# Reading the interface between a minibinder and a HIT domain protein

The target is a HIT domain-containing protein from Aphidomorpha, possibly one domain of a longer chain.

Target sequence: MTNEARNNLILSMNDPSNILYSDEFVVIVADQYPKSEHHYLVMPKEDLFDVRSLKERHIPKLIYMELKGLEYVMRTTGLFAQDLLVGYHAFTSMNRLHLHVLSKDFCGPHMRQPHQWNSFNTEFFIPTHKIISELQSIGHAVLPPNKKILHQPVQCNKCDFFTNEIKHLKLHLKMVHYVPQIF

Starting minibinder, 92 residues: MNIDDFDIDDFDDFDDVLKKLFKYIKKYLKGDVKEDDNTKILESLIRVMEKLVGKFRSNPGGSGNPGSDIVDRLEYYEDELEEELKEQMKKE

Predicted starting complex, target first:
């Protein structure tokens, strides 16, 4: 990835055509590569690089980002809070902290590789409250030691089904979990 | 959930709680007011958060059970704000 590409989120959040919500503290945009039917990013206007940039003083800002993201997405989509996954990636290639707020269907057109599934469905995905707890107790976020968890077999988020192929997982989700029962 | 008990005034009350929550949290994040004003802002934020927890516990869009994920998260965030208040009061 080029250094210019790592700043794409900063460019995106400053382009009025991409902004869905903005105030003095946060910007909300749609994810350009959605992994679910509904996929949004909440970004602070403060220059925070990633979760490693966070200190205890940021706890109120983290609360605000989550609640504003939830409020925006629930009003926009009609989904309830329990229908949404909210959190951060442990490691990111982009130079702006971004909170993911997405529906749990994972049927987005850009869910194409096992590592993409695992980035949301393993410990690589860190919920806001876990970060806040770590900031409170030890002063920094705790990250996995490496990215190896991204390469494990993909497990269905609703049952015990495993596979090494994302196409098989997506078919399983569609056929088993998202189709009304037929008798 | 009782739809008659959850009429248009209940929706306005929920919106009013959210608007107040965002108002106080943003005031606190700004951080350029007097120290005792920050303490008052934080106390008001905590009270509004308690109301929001109550609204979600009662009618969280079909997920009203105590101990649900959103209620647990909001209660945790309220506790964190109370710890912040205690810290600010020690500095006074």

The binder lays its first and third helices against a mostly helical surface. From helix 1, Phe22, Ile25 and Leu29 gather around target Tyr64. From helix 3, Tyr77 rests on target Ile63 and Ile132, Tyr76 lies beside target His129, and Arg73 forms a salt bridge with target Glu66.

All structures and changes in binding here come from computation, not experiment. Each trial applies swaps to the baseline, the best binder so far.

## Trial 1

Ile25→Asp + Pro60→Ala scores far below the baseline. No reliable pose emerges. Binder Ile25 normally covers target Ile63 and Tyr64, whereas the loop proline has no lasting partner. The cost of burying a charge on that hydrophobic patch is the likelier cause.

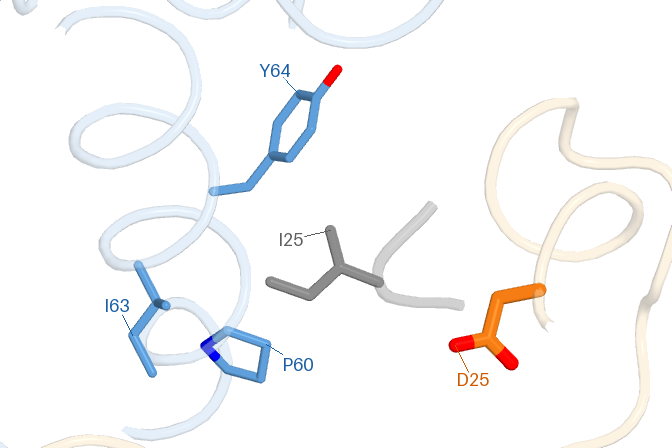
Ile25→Asp overlaid on the earlier pose, with the old side chain gray, the new one orange, and target Pro60, Ile63 and Tyr64 blue. Dashes in these pictures mark polar contacts in a single prediction; a bond that most other predictions lack is treated as absent in the text.

## Trial 2

With Gly61→Val + Arg73→His, computed binding goes down. The binder docks differently, its new loop valine against target Met74. Histidine, shorter than arginine and mostly neutral, loses the salt bridge to target Glu66, which may help hold helix 3 in place.

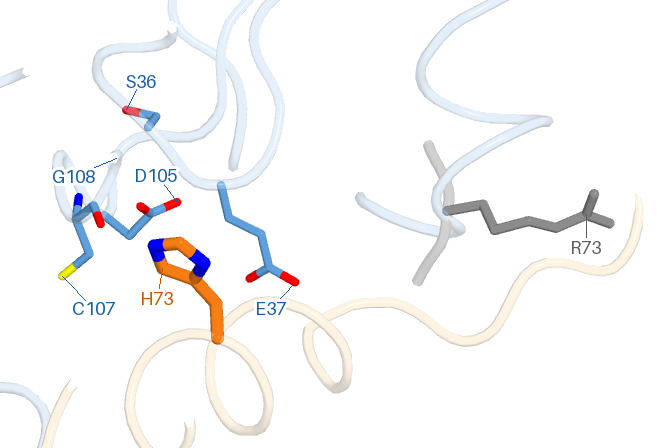
Arg73→His near target Ser36, Glu37, Asp105, Cys107 and Gly108, with the old binder overlaid on the new pose.

## Trial 3

Phe22→Gln + Glu80→Arg weakens the modelled interaction. Binder Phe22 spans target Tyr64, Leu67, Lys68 and Glu71; glutamine lets go of Leu67 and Glu71. New hydrogen bonds, from Gln22 to target Lys68 and from Arg80 to target Gln136, apparently cannot repay the lost aromatic packing.

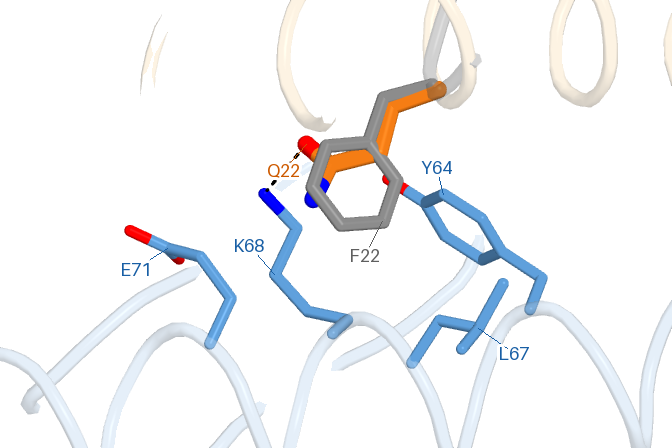
Phe22→Gln beside target Tyr64, Leu67, Lys68 and Glu71.

## Trial 4

After Lys26→Tyr + Tyr77→Phe, computed binding drops sharply. In the baseline, binder Lys26 lies on target Phe25 and Tyr64, and binder Tyr77 hydrogen-bonds to target Glu66. The swaps trade a flexible cation for a bulky ring and remove a hydroxyl, but the resulting pose is too uncertain to show which matters.

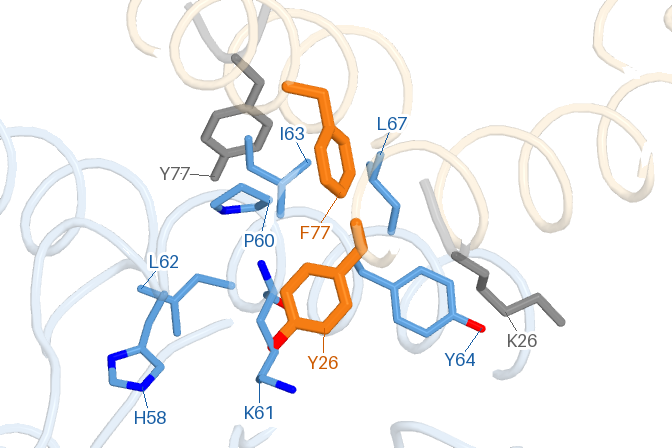
Tyr77→Phe and Lys26→Tyr overlaid on the earlier pose, near target residues including Ile63, Tyr64 and Leu67.

## Trial 5

Tyr76→Phe + Glu83→Lys scores above the baseline, and both swaps carry forward. Binder Phe76 stays on target His129, Ile132 and Ser133, giving up a hydrogen bond to the Ser133 backbone. Further along helix 3, Lys83 reaches target Gln136, where glutamate had no stable contact. Either swap could supply the gain.

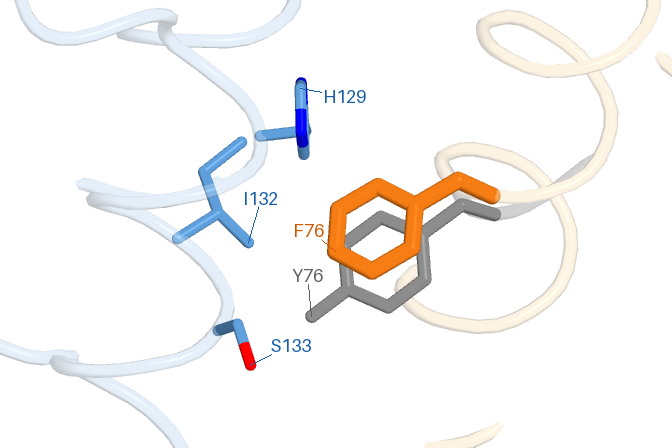
Tyr76→Phe beside target His129, Ile132 and Ser133.

## Trial 6

The modelled interaction gets much weaker with Leu29→Phe + Lys30→Arg + Glu80→Ile. Each position keeps its partners, so local contacts explain little. Elsewhere, binder Leu81 and Lys83 leave target Ile63 and Gln136, and binder Asp15 nears the like-charged target Glu71, suggesting a poorer overall fit.

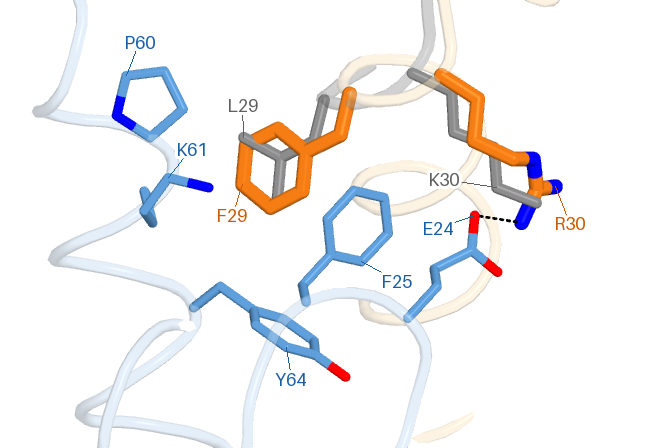
Leu29→Phe and Lys30→Arg with target Glu24, Phe25, Pro60, Lys61 and Tyr64.

## Trial 7

Lys26→Asn + Phe76→Val + Glu84→Phe leaves computed binding about level, and the baseline stands. Binder Asn26 adds a hydrogen bond to target Tyr64, and binder Phe84 spreads over target Glu56, Arg57, Ile59 and Pro60. The small Val76, however, only grazes target His129. Gains and losses may cancel.

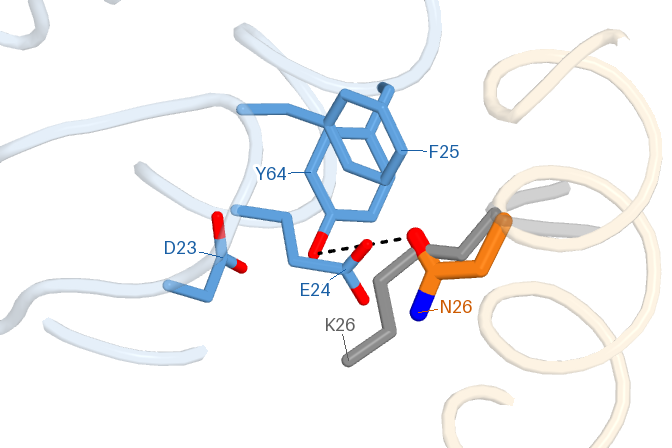
Lys26→Asn among target Asp23, Glu24, Phe25 and Tyr64.

## Trial 8

Met1→Tyr + Phe76→Ser scores about the same as the baseline and is not kept. The binder's first residue stays off the interface. Serine gives up nearly all of the ring's packing, while binder Tyr77 gains a hydrogen bond to the backbone of target His129. A ring at binder position 76 appears dispensable.

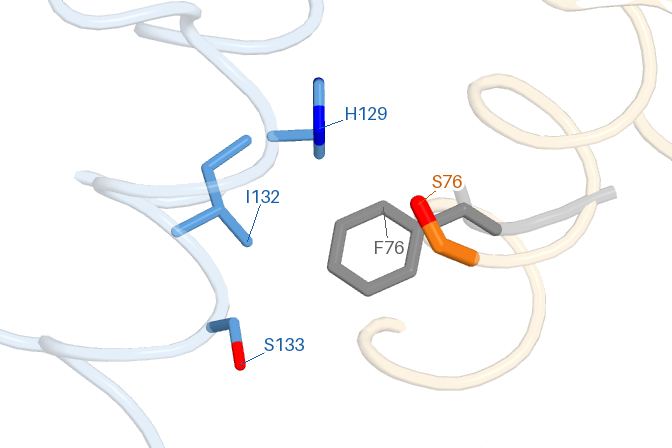
Phe76→Ser beside target His129, Ile132 and Ser133.

## Trial 9

Computed binding falls steeply with Leu18→Ala + Phe22→Lys + Leu29→Phe. The pose shifts, with binder Lys22 pairing with target Asp23 and Glu24, away from the phenylalanine's site on target Leu67. Binder position 29 also leaves target Phe25 and Tyr64. The new salt bridges seem a poor substitute for helix 1's original hydrophobic fit.

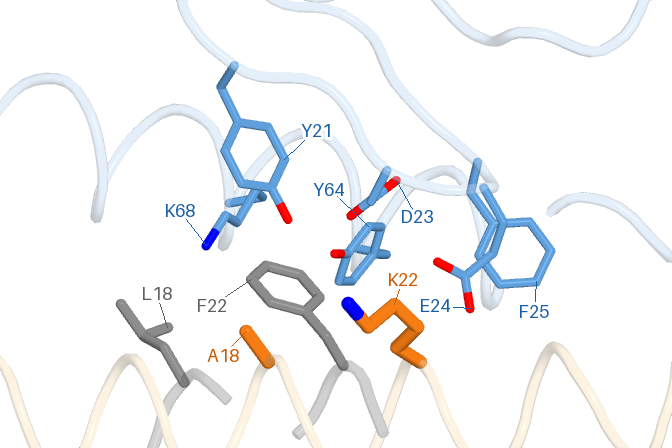
Phe22→Lys and Leu18→Ala near target Tyr21, Asp23, Glu24, Phe25, Tyr64 and Lys68, with the old binder overlaid on the new pose.

## Trial 10

Asp15→Ala + Phe22→Tyr + Lys30→Asn scores below the baseline. The binder moves and all three positions disengage. Salt bridges from Asp15 to target Arg75 and from Lys30 to target Glu24 vanish along with the ring's packing, so tyrosine's added hydroxyl cannot be singled out.

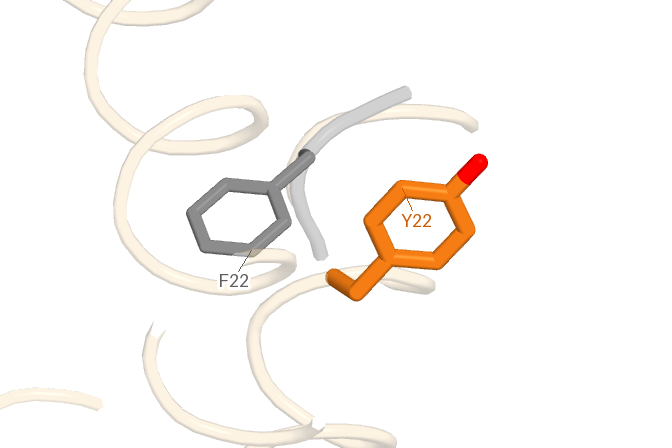
Phe22→Tyr, with the old binder overlaid on the new pose and no target residue near enough to draw.

## Trial 11

With Phe22→Asp + Glu84→Val, the modelled interaction gets weaker. Binder Asp22 bridges to target Lys68, but loses target Leu67 and sits near the negative target Glu71. Lost packing and repulsion plausibly outweigh both that bridge and the new contact between Val84 and target Ile59.

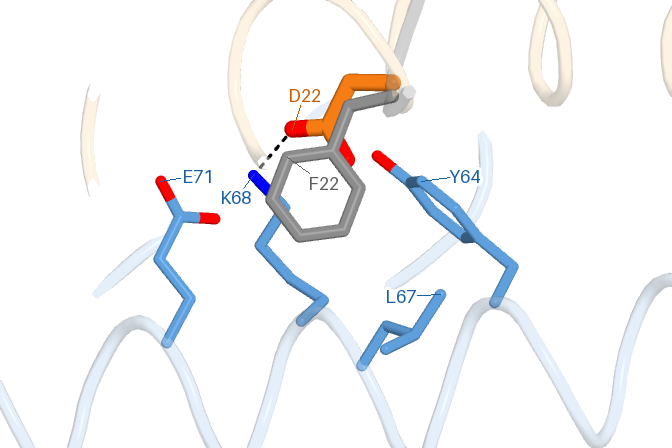
Phe22→Asp beside target Tyr64, Leu67, Lys68 and Glu71.

## Trial 12

Phe76→His + Leu81→Trp lowers computed binding. The binder adopts another pose, with His76 unengaged and Trp81 on target Lys170. Because binder position 76 has tolerated other side chains, the likelier problem is that tryptophan is too large for leucine's place on target Ile63.

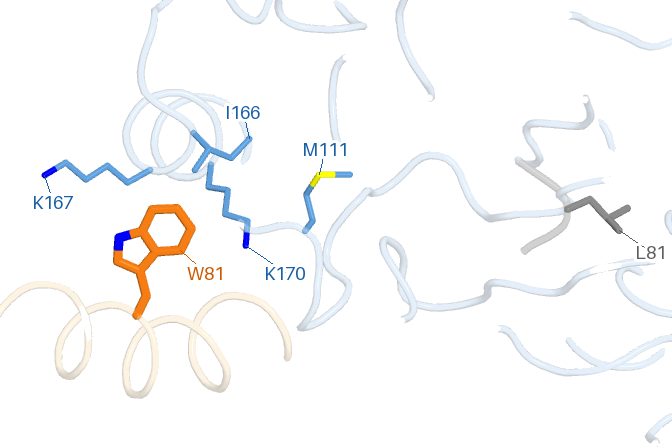
Leu81→Trp near target Met111, Ile166, Lys167 and Lys170, with the old binder overlaid on the new pose.

## Trial 13

With Ile25→Met + Pro66→Arg + Glu87→Lys, computed binding goes up, giving a new baseline. In the preceding baseline, binder Ile25 touches only target Tyr64; the flexible, still hydrophobic methionine also reaches target Ile63 and Leu67.

Two previously idle positions on helix 3 join in. Arg66 lies on target Phe80 and Gln82, while Lys87 forms a salt bridge with target Glu56 and a hydrogen bond with target Gln136. The broader footprint probably helps, though no single swap can take the credit.

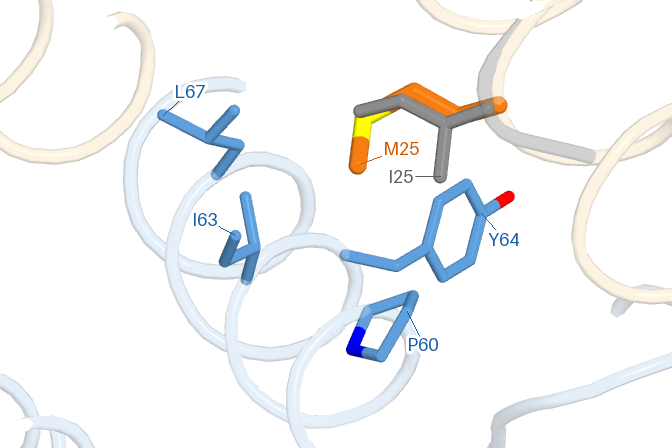
Ile25→Met with target Pro60, Ile63, Tyr64 and Leu67.

## Trial 14

Arg66→Gln + Leu74→Val + Phe76→Tyr scores below the baseline. Binder Gln66 keeps target Phe80 but trades target Gln82 for Met74 and a hydrogen bond to the Leu79 backbone. Binder Val74 settles on target Leu67, while binder Tyr76 loses target Ile132 and Lys87 loses its bond to target Gln136. These mixed changes point to no clear cause.

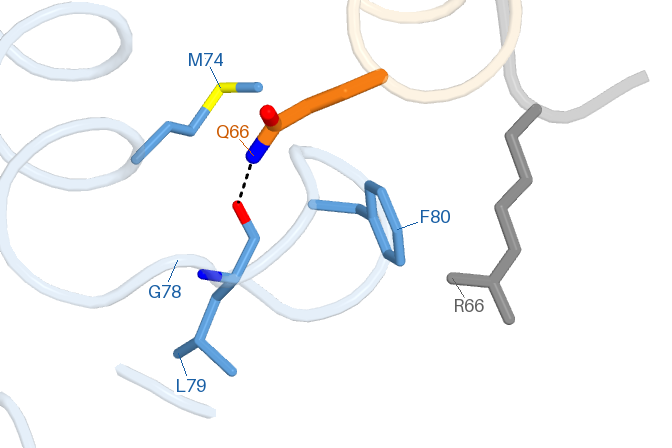
Arg66→Gln near target Met74, Gly78, Leu79 and Phe80, with the old binder overlaid on the new pose.

## Trial 15

Gly67→Asn + Tyr77→Phe strengthens the modelled interaction and becomes the baseline. Binder Asn67 adds a contact with target Phe80. Binder Phe77 keeps the ring on target Ile63, Glu66, Leu67 and Ile132 without the hydrogen bond to Glu66, so this largely nonpolar site seems not to need the hydroxyl. That casts suspicion on Lys26→Tyr in trial 4, although the surrounding sequence differs.

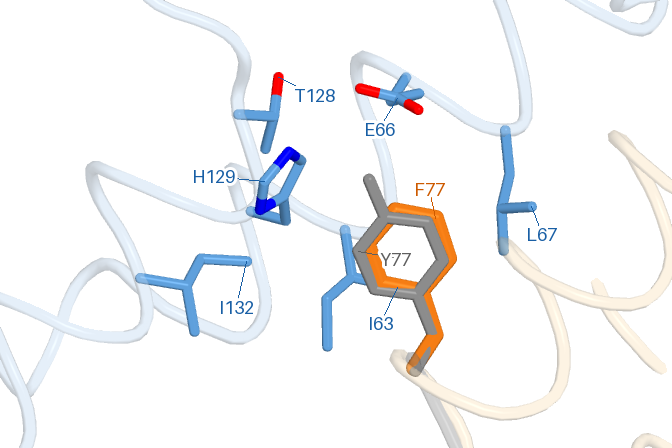
Tyr77→Phe among target Ile63, Glu66, Leu67, Thr128, His129 and Ile132.

## Trial 16

Computed binding holds roughly steady with Lys26→Glu + Pro60→Asp, so the baseline stays. Binder Glu26 gains a hydrogen bond to target Tyr64, perhaps offset by repulsion from target Asp23. The loop aspartate finds no partner, and binder Arg66 and Asn67 slip off target Gln82 and Phe80, respectively.

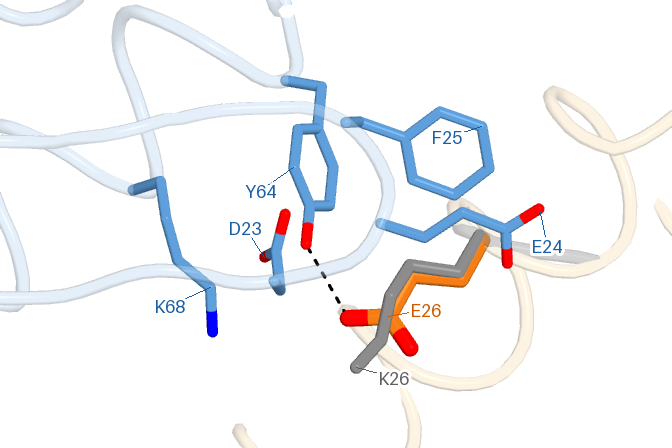
Lys26→Glu with target Asp23, Glu24, Phe25, Tyr64 and Lys68.

## Trial 17

Lys26→Glu + Leu81→Phe scores about level with the baseline and is not adopted. Binder Glu26 again combines a hydrogen bond with a nearby like charge. Binder Phe81 rests on target Ile63 just as leucine does, so its ring seems to fit without adding much.

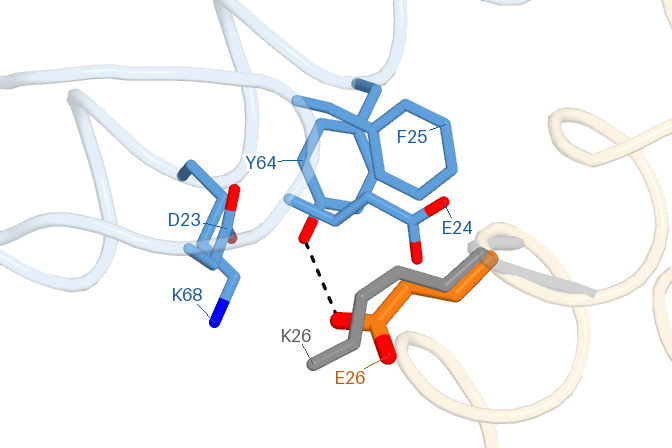
Lys26→Glu beside target Asp23, Glu24, Phe25, Tyr64 and Lys68.

## The final design

The best design comes from trial 15, and its predicted binding is far stronger than that of the start. It carries Ile25→Met + Pro66→Arg + Gly67→Asn + Tyr76→Phe + Tyr77→Phe + Glu83→Lys + Glu87→Lys.

Final sequence: MNIDDFDIDDFDDFDDVLKKLFKYMKKYLKGDVKEDDNTKILESLIRVMEKLVGKFRSNPGGSGNRNSDIVDRLEFFEDELEKELKKQMKKE

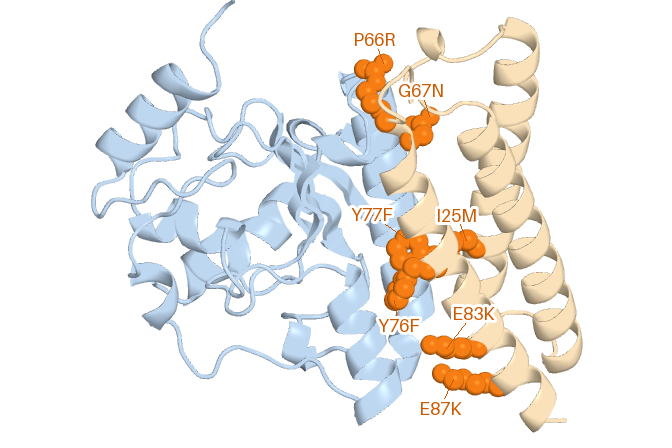
The final complex, with the target pale blue, the binder pale orange, and side chains that differ from the start as orange spheres.

## What this target wants

The predictions favor hydrophobic cover over target Ile63, Tyr64 and Leu67. On the binder, that means phenylalanine at 22, methionine at 25, leucine at 29, an aromatic ring at 77, and leucine or phenylalanine at 81. Every variant replacing Phe22 or Leu29 scores lower, though always alongside other swaps.

Around this core, the favored side chains are polar. Binder Arg73 and Lys87 complement target Glu66 and Glu56, while binder Arg66 and Asn67 extend the interface to target Phe80. Binder position 76 tolerates small residues, and position 26 accepts lysine, asparagine or glutamate.

The models argue against charged or polar replacements at binder positions 22 and 25, and against removing the salt bridges at the rim. More tentatively, they also discourage tyrosine at 26 and tryptophan at 81.